Design review of a minibinder for a tyrosine-type recombinase/integrase

An arginine stood out at this site, presenting its positive charge from a helix, with other arginines nearby and a hydrophobic stretch to one side. The target was a tyrosine-type recombinase/integrase from Alphaproteobacteria, possibly a single domain of it, and the binder had 80 residues. All structures and binding effects here were computed, and none was tested by experiment.

Target sequence: MREDLFILLDALGDDPRALRDRALLLIGWAGGFRSSELVGLDLNDVEEVREGRVLHLRRSKTDQMGQGRKIGIPLGRTRHCPVAALSAWLGILNKDEGPIFRPVDRHGNVQPDRLRADAVSTILEFPRFGRRLWA

Starting binder: MSEEILWLIKILIYMALRKIYPDEEIHVSSLTQISEKYLEFEAKLSNGKIVKGKIKAEVTEKGISIIMDDGKLSQSLLKQ

A model of the two together, with the target as the first chain:
Amino acid sequence: MREDLFILLDALGDDPRALRDRALLLIGWAGGFRSSELVGLDLNDVEEVREGRVLHLRRSKTDQMGQGRKIGIPLGRTRHCPVAALSAWLGILNKDEGPIFRPVDRHGNVQPDRLRADAVSTILEFPRFGRRLWA
Amino acid sequence: MSEEILWLIKILIYMALRKIYPDEEIHVSSLTQISEKYLEFEAKLSNGKIVKGKIKAEVTEKGISIIMDDGKLSQSLLKQ
Repeated sequence: MREDLFILLDALGDDPRALRDRALLLIGWAGGFRSSELVGLDLNDVEEVREGRVLHLRRSKTDQMGQGRKIGIPLGRTRHCPVAALSAWLGILNKDEGPIFRPVDRHGNVQPDRLRADAVSTILEFPRFGRRLWA
Repeated sequence: MSEEILWLIKILIYMALRKIYPDEEIHVSSLTQISEKYLEFEAKLSNGKIVKGKIKAEVTEKGISIIMDDGKLSQSLLKQ
């Protein structure tokens, strides 16, 4: 996990929307998801294993029949672990079905509808964090 | 400006707009540099509103910051 990504994650704050955004960024980066694929993830796409979580990647052209690829998200050892971030968000969400990522209002209340891909594109737009933020 | 710095400025604009529009999801749809330190942005809110504005960006070895709304709102990312 790159230091520049950690600076961004540390700036997001501790509110429920920040927990969502942190999970979006870390899962998207660790799993290589595009914005559209990430917002398309459902709670039934999550399968927990001993060392991490397995996500079904449902949204590719070849996988539209609902059979999606499995992508393992391993436990991290830094303060910004993708599995820990997803678990924290899922604790706030507290749902058994439907979209993983949803809008959050000013009071921290999670809305029932699926988050639109353009709402996360600002956060998930490359450039990749393989370069230092300040040269 | 580099592609990375422009992306970080979009993030700072996103954070600033969350303070102004706390009930909306925010998409910074464009960011155009108009001079060395000044940029113009456009953002779409989930309620359909389009917000346009001008910001001043400061990039230093300590971090990056923006000033919006005639200095009434600023956001920073500080290097540790």

The binder met the target mainly through its first helix, the following loop and its first strand. Each candidate was made from, and compared with, the best design so far, called the template.

The first candidate carried Ile11Val in the binder's first helix, where isoleucine rested against the target's Leu8 and Thr122. It behaved in the prediction as a binder equivalent to the template and was not kept. Valine, one carbon smaller, held on to target Leu8 but lost Thr122. The binder's Tyr14 picked up that contact, which may have compensated.

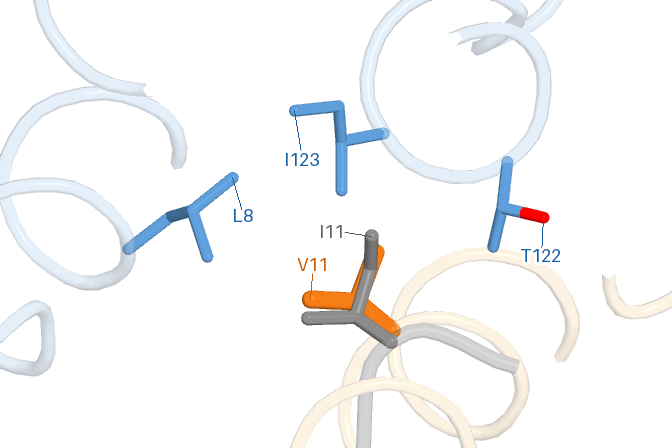
Ile11Val is shown with target Leu8, Thr122 and Ile123, with the old side chain gray, the new one orange and target residues blue. Each close-up shows one of several predicted models, with close polar atoms joined by dashes; the text follows the consensus of the predictions, so the two can differ.

Glu3Arg reversed a charge near the start of the same helix, where glutamate lay against target Pro127. The likely effect was binding neither stronger nor weaker, and the template stood. Arginine gave up the proline contact and came near target Arg131, a like charge. An exposed helix end may have let it tolerate that neighbor.

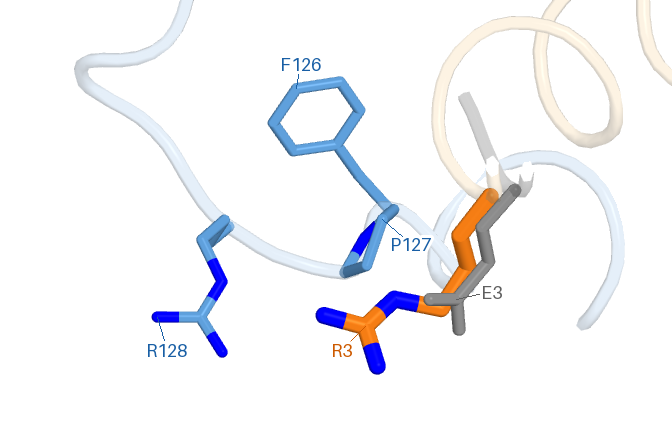
Glu3Arg is shown with target Phe126, Pro127 and Arg128.

Next came Leu8Met, replacing a binder helix residue that touched target Leu133. With it introduced, the model showed steady binding, so the template was unchanged. Methionine lay against target Asp4 instead, apparently trading one contact for another of similar worth.

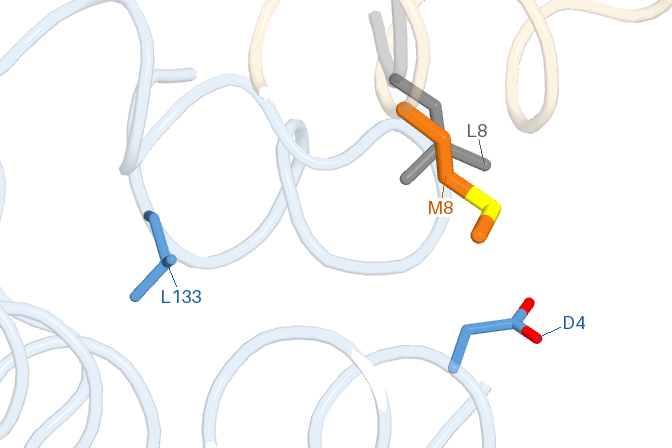
Leu8Met is shown with target Asp4 and Leu133.

Pro22Gly, Thr60Ser and Leu77Ala were tried together. In the binder's loop, Pro22 rested on target Arg106 and hydrogen-bonded through its backbone to Arg17, while the strand residues Thr60 and Leu77 only grazed target Trp134, with Leu77 also brushing Ala11. Put simply, the trio was predicted to make the binder stick more tightly, and it became the template. Gly22 kept the bond to Arg17 and added a backbone-to-backbone hydrogen bond with Arg106. Ala77 settled against target Ile7, and Ser60 made no lasting contact. Glycine's flexibility and free amide hydrogen, both lacking in proline, may have suited the loop, but the gain could not be assigned to one replacement.

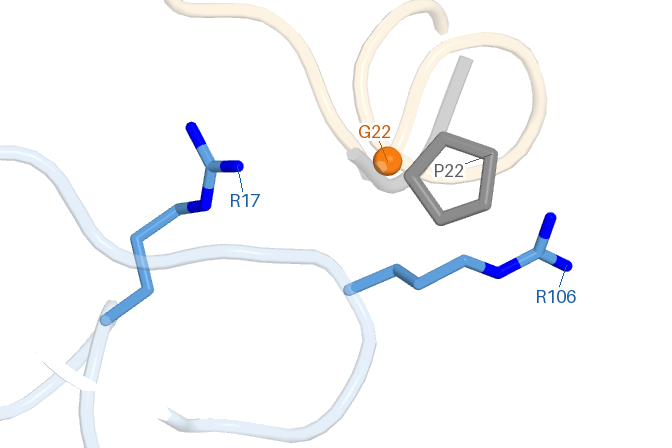
Pro22Gly is shown with target Arg17 and Arg106.

Glu25Asn altered a well-connected binder loop residue. The glutamate formed salt bridges with target Arg17 and Arg20, hydrogen-bonded to the backbone of Val104, and lay against Pro103, Leu115 and Ala119. Predicted affinity went down, and the candidate was set aside. Asparagine merely skimmed target Arg116 and Ala119, probably because a shorter, neutral side chain could neither reach the arginines nor balance their charge.

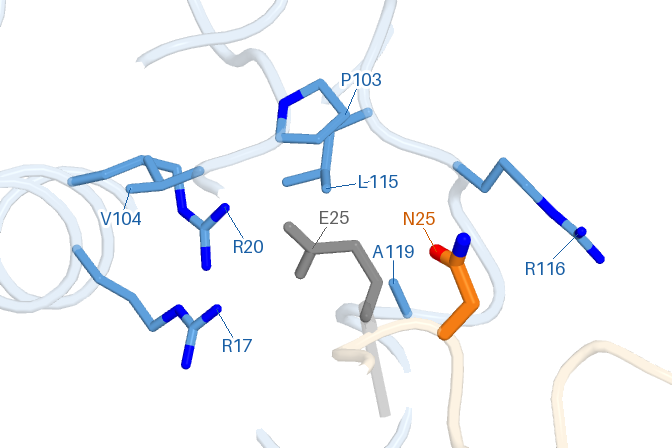
Glu25Asn is shown with target Arg17, Arg20, Pro103, Val104, Leu115, Arg116 and Ala119.

The following candidate combined Met15Leu, Gly22Pro and His27Asp. The binder's helical Met15 touched target Ala11 and Leu12, Gly22 made its backbone bonds to Arg17 and Arg106, and the strand residue His27 lay on Asp118 and hydrogen-bonded to Thr122. Its modeled engagement with the target faded sharply, and it was dropped. No reliable bound arrangement emerged. An aspartate beside target Asp118 could have been repelled, and proline could not donate a backbone hydrogen bond, but the individual effects were not separable.

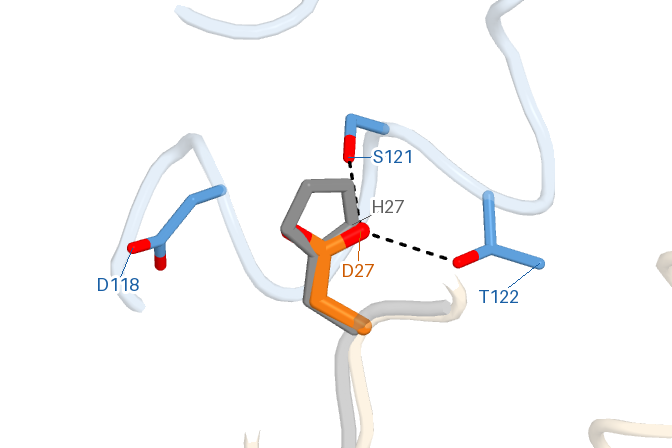
His27Asp is shown with target Asp118, Ser121 and Thr122.

Glu25Val put a branched hydrocarbon in place of the binder glutamate that bridged target Arg17 and Arg20. The variant behaved in the model as a severely compromised binder and was not retained. It could not be placed on the target with confidence. Valine offered neither charge nor a side-chain hydrogen bond acceptor, so hydrophobic contact alone seemed a poor substitute.

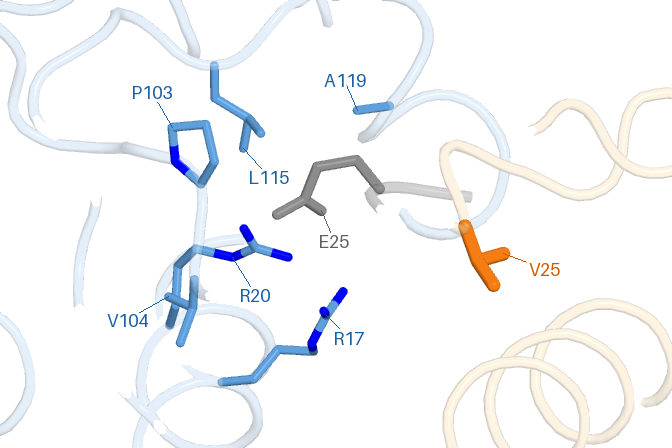
Glu25Val is laid onto the template's pose, with target Arg17, Arg20, Pro103, Val104, Leu115 and Ala119.

Trp7Phe, Gly22Tyr and Asp23Tyr came as a set. The binder's helical Trp7 touched target Leu8, Leu25, Glu125, Phe126 and Pro127, and hydrogen-bonded to the backbones of Thr122 and Glu125. In the loop, Gly22 bonded to target Arg17 and Arg106, and Asp23 to the Arg106 backbone. The likely effect was much weaker binding, so the template stayed. The model gave no dependable complex. Phenylalanine lacked tryptophan's breadth and ring hydrogen bond donor, and two tyrosines may have crowded the loop; either or both could have mattered.

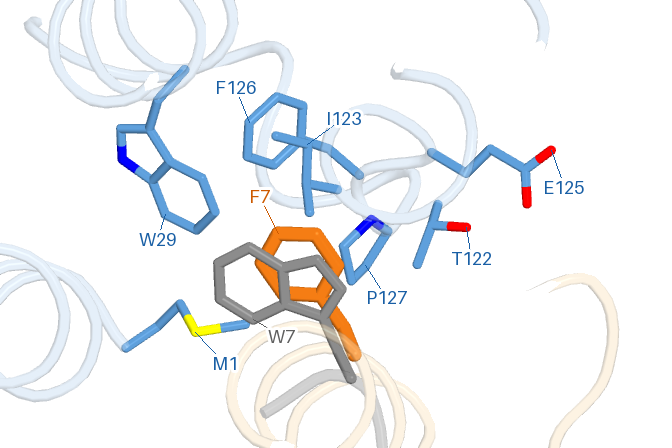
Trp7Phe is shown with target Met1, Trp29, Thr122, Ile123, Glu125, Phe126 and Pro127.

Glu25Asp kept the binder's negative charge facing target Arg17 and Arg20 but shortened the side chain by one carbon. Introducing it gave far looser predicted binding, and it was discarded. With no trustworthy pose to inspect, the best inference was that the carboxylate needed glutamate's full reach. Why aspartate fared worse than neutral asparagine remained unexplained.

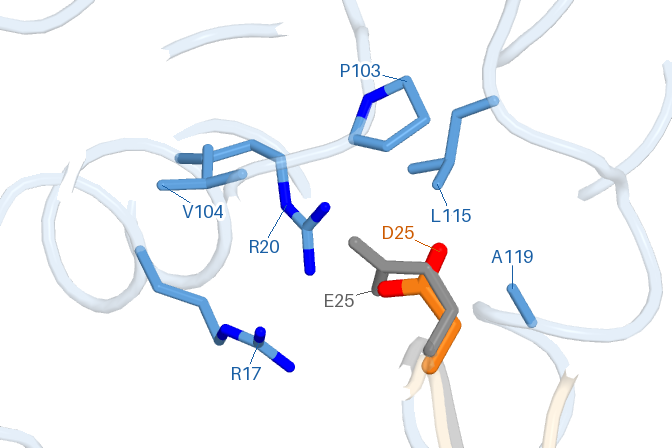
Glu25Asp is shown with target Arg17, Arg20, Pro103, Val104, Leu115 and Ala119.

Met15Asp placed an acid in the binder's helix where methionine lay against target Ala11 and Leu12. In short, the binder was expected to stick far less tightly, and the methionine stayed. No convincing binding geometry was found. Burying a charge against nonpolar side chains would have cost hydration with no partner to repay it, and aspartate also tends to destabilize helices.

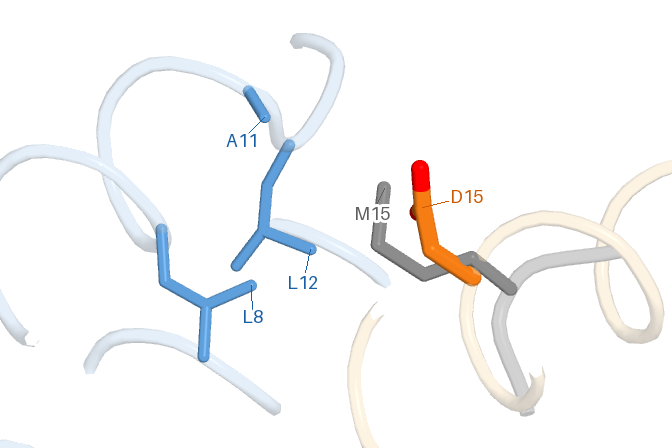
Met15Asp is shown with target Leu8, Ala11 and Leu12.

Leu8Met was then tried on the current template, in which the binder's leucine touched target Asp4 and Leu8. Computed affinity rose, and the candidate became the template. Methionine kept both contacts and reached target Ile7, while the binder's Ala77 gained a contact with target Leu8. The longer, flexible side chain probably fitted this helix face better. Its earlier neutral result suggested that the benefit depended on the surrounding design.

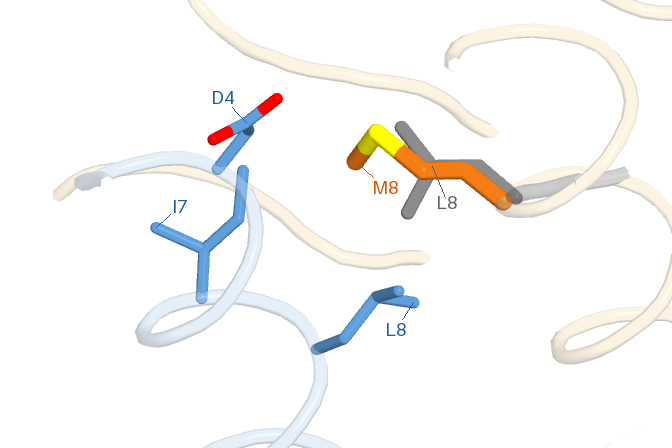
Leu8Met is shown with target Asp4, Ile7 and Leu8.

Ala16Ile enlarged a binder helix residue that had no consistent contact with the target. The variant's engagement likely intensified, and it was carried forward as the template. Isoleucine made no lasting contact either, although a close approach between the like charges of binder Arg18 and target Arg17 disappeared. Better packing within the binder may have adjusted the helix, but direct contacts did not explain the gain.

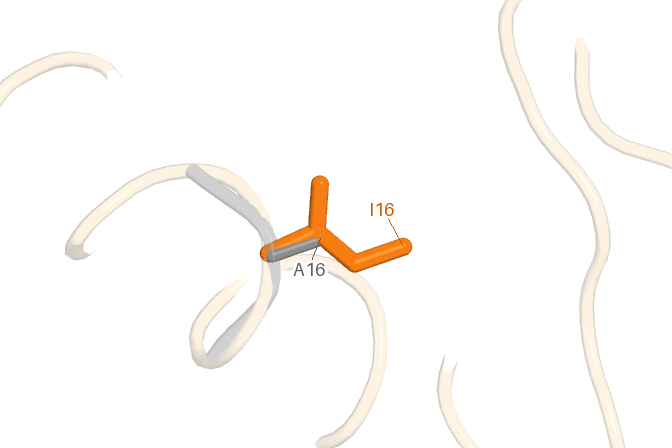
Ala16Ile is shown, with no target residue close enough to be drawn.

Glu25Phe substituted an aromatic ring for the binder glutamate that paired with target Arg17 and Arg20 and bonded to Val104. It behaved as a badly compromised binder in the prediction and was rejected. Its placement on the target was uncertain. Although aromatic rings can stack with arginine, this one presumably could not stand in for a carboxylate at the right distance.

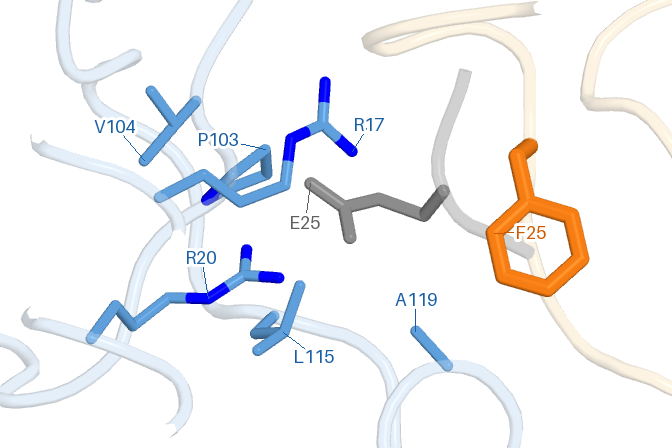
Glu25Phe is laid onto the template's pose, with target Arg17, Arg20, Pro103, Val104, Leu115 and Ala119.

Another candidate joined Ile26Asp, Val28Asn and Lys79Met. On the binder's first strand, Ile26 lightly touched target Ala119 and Thr122, and Val28 lay against Thr122 and hydrogen-bonded to it through the backbone. Near the binder's end, Lys79 formed a salt bridge with target Glu3. The expected effect was much weaker binding, and the template remained. Asp26 rested on Ala119, Asn28 hydrogen-bonded to Thr122, and Met79 only brushed target Ile7. The binder's Ile11 also lost its contact with Thr122. Polar replacements may have unsettled the strand, though the missing salt bridge could have contributed too.

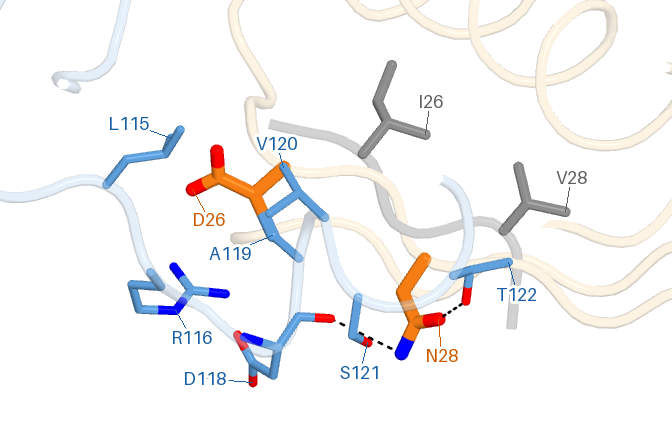
Val28Asn and Ile26Asp are shown with target Leu115, Arg116 and Asp118 through Thr122.

Gly22Pro appeared next with Ile55Val and Leu78Lys. The binder's Gly22 made backbone bonds to target Arg17 and Arg106; of the two strand residues, Ile55 had no regular target contact and Leu78 grazed target Ile7. With all three introduced, predicted binding was far looser, and none was kept. Proline retained the Arg17 bond and leaned on Arg106 but lost the backbone bond to it, while Val55 and Lys78 left target contacts much as before. The lost bond was a plausible cause, as was disturbed packing inside the binder.

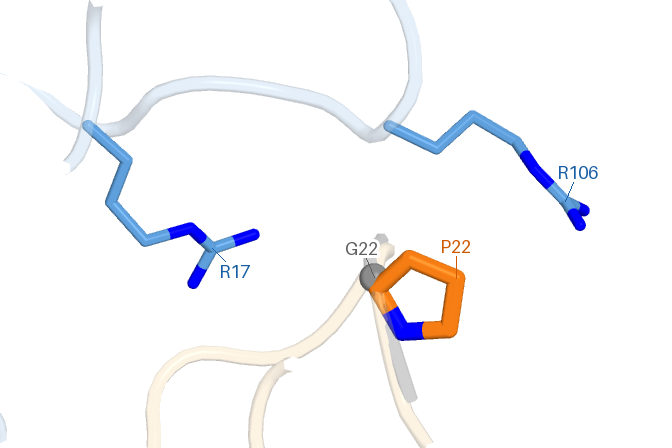
Gly22Pro is shown with target Arg17 and Arg106.

Leu78Tyr changed that same binder strand position alone, where leucine had only marginal contact with target Ile7. Put simply, the binder was predicted to stick about as before, and the template was retained. Tyrosine was just as peripheral. The binder's Gln80 gained a hydrogen bond to target Asp10 while its Trp7 lost several contacts, changes that may have offset each other.

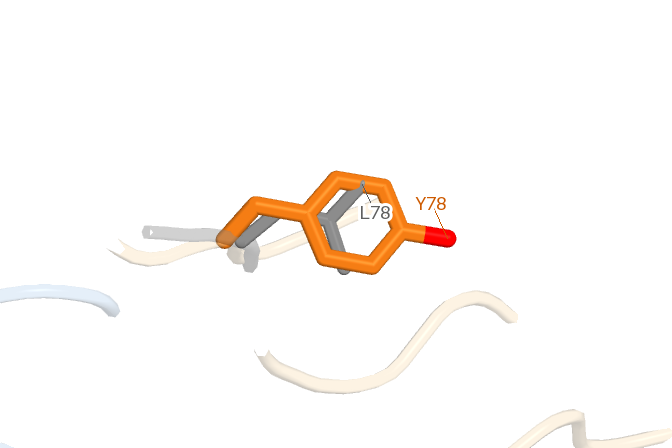
Leu78Tyr is shown, with no target residue close enough to be drawn.

Arg18Asn replaced a binder helix residue that lay against target Arg17, formed a salt bridge with Asp21 and hydrogen-bonded to the Leu12 backbone. Predicted affinity went up, and this became the template. Asparagine surrendered the salt bridge and backbone bond but hydrogen-bonded directly to Arg17. A small neutral amide probably suited that positive neighbor better than another arginine did. Elsewhere, binder His27 gained a bond to the target's Asp118 backbone, and binder Trp7 reached target Met1 while losing other contacts.

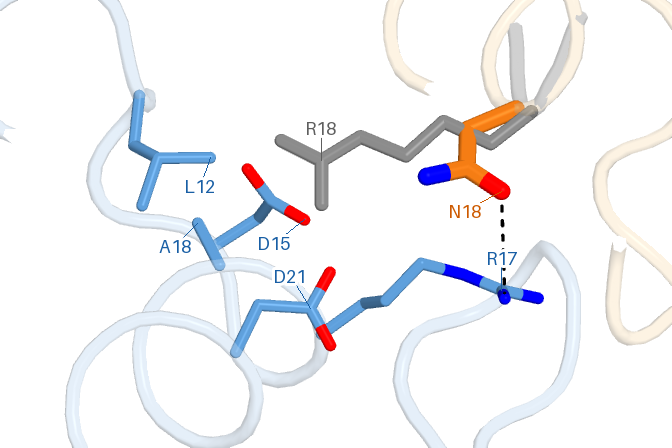
Arg18Asn is shown with target Leu12, Asp15, Arg17, Ala18 and Asp21.

That candidate was the best overall, carrying Leu8Met, Ala16Ile, Arg18Asn, Pro22Gly, Thr60Ser and Leu77Ala. It was predicted to bind far better than the starting design, with a confidently modeled interface.

Final binder: MSEEILWMIKILIYMILNKIYGDEEIHVSSLTQISEKYLEFEAKLSNGKIVKGKIKAEVSEKGISIIMDDGKLSQSALKQ

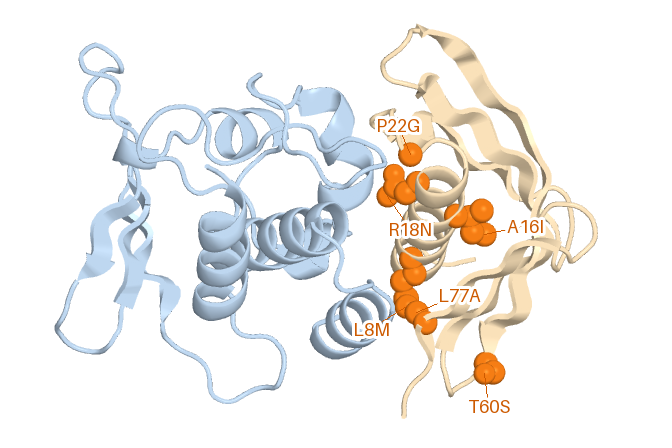
The final complex is shown with the target pale blue, the binder pale orange and side chains that differ from the start as orange spheres.

Above all, the predictions favored glutamate at binder position 25, with the charge and length to bridge target Arg17 and Arg20. Asparagine, aspartate, valine and phenylalanine all did worse. Nearby, they favored a neutral hydrogen-bonding side chain at 18 and a glycine at 22 whose backbone could meet target Arg17 and Arg106, although the glycine was never assessed alone.

Along the binder's helix, the models preferred flexible hydrophobic contact with target Ile7, Leu8, Ala11 and Leu12, supplied by Met8 and Met15, and disfavored an acid at 15. Isoleucine at 16 appeared to help indirectly, while positions 3, 11 and 78 tolerated the replacements tried. The binder's Tyr14, never varied, hydrogen-bonded to target Arg20 and Asp21. Its Trp7 lay against target Phe126 and Pro127, and its His27 and Val28 met target Asp118 and Thr122. On the weaker evidence of combined replacements, the predictions favored keeping those three and avoiding proline or tyrosine at 22, an acid at 27, and polar side chains at 26 and 28.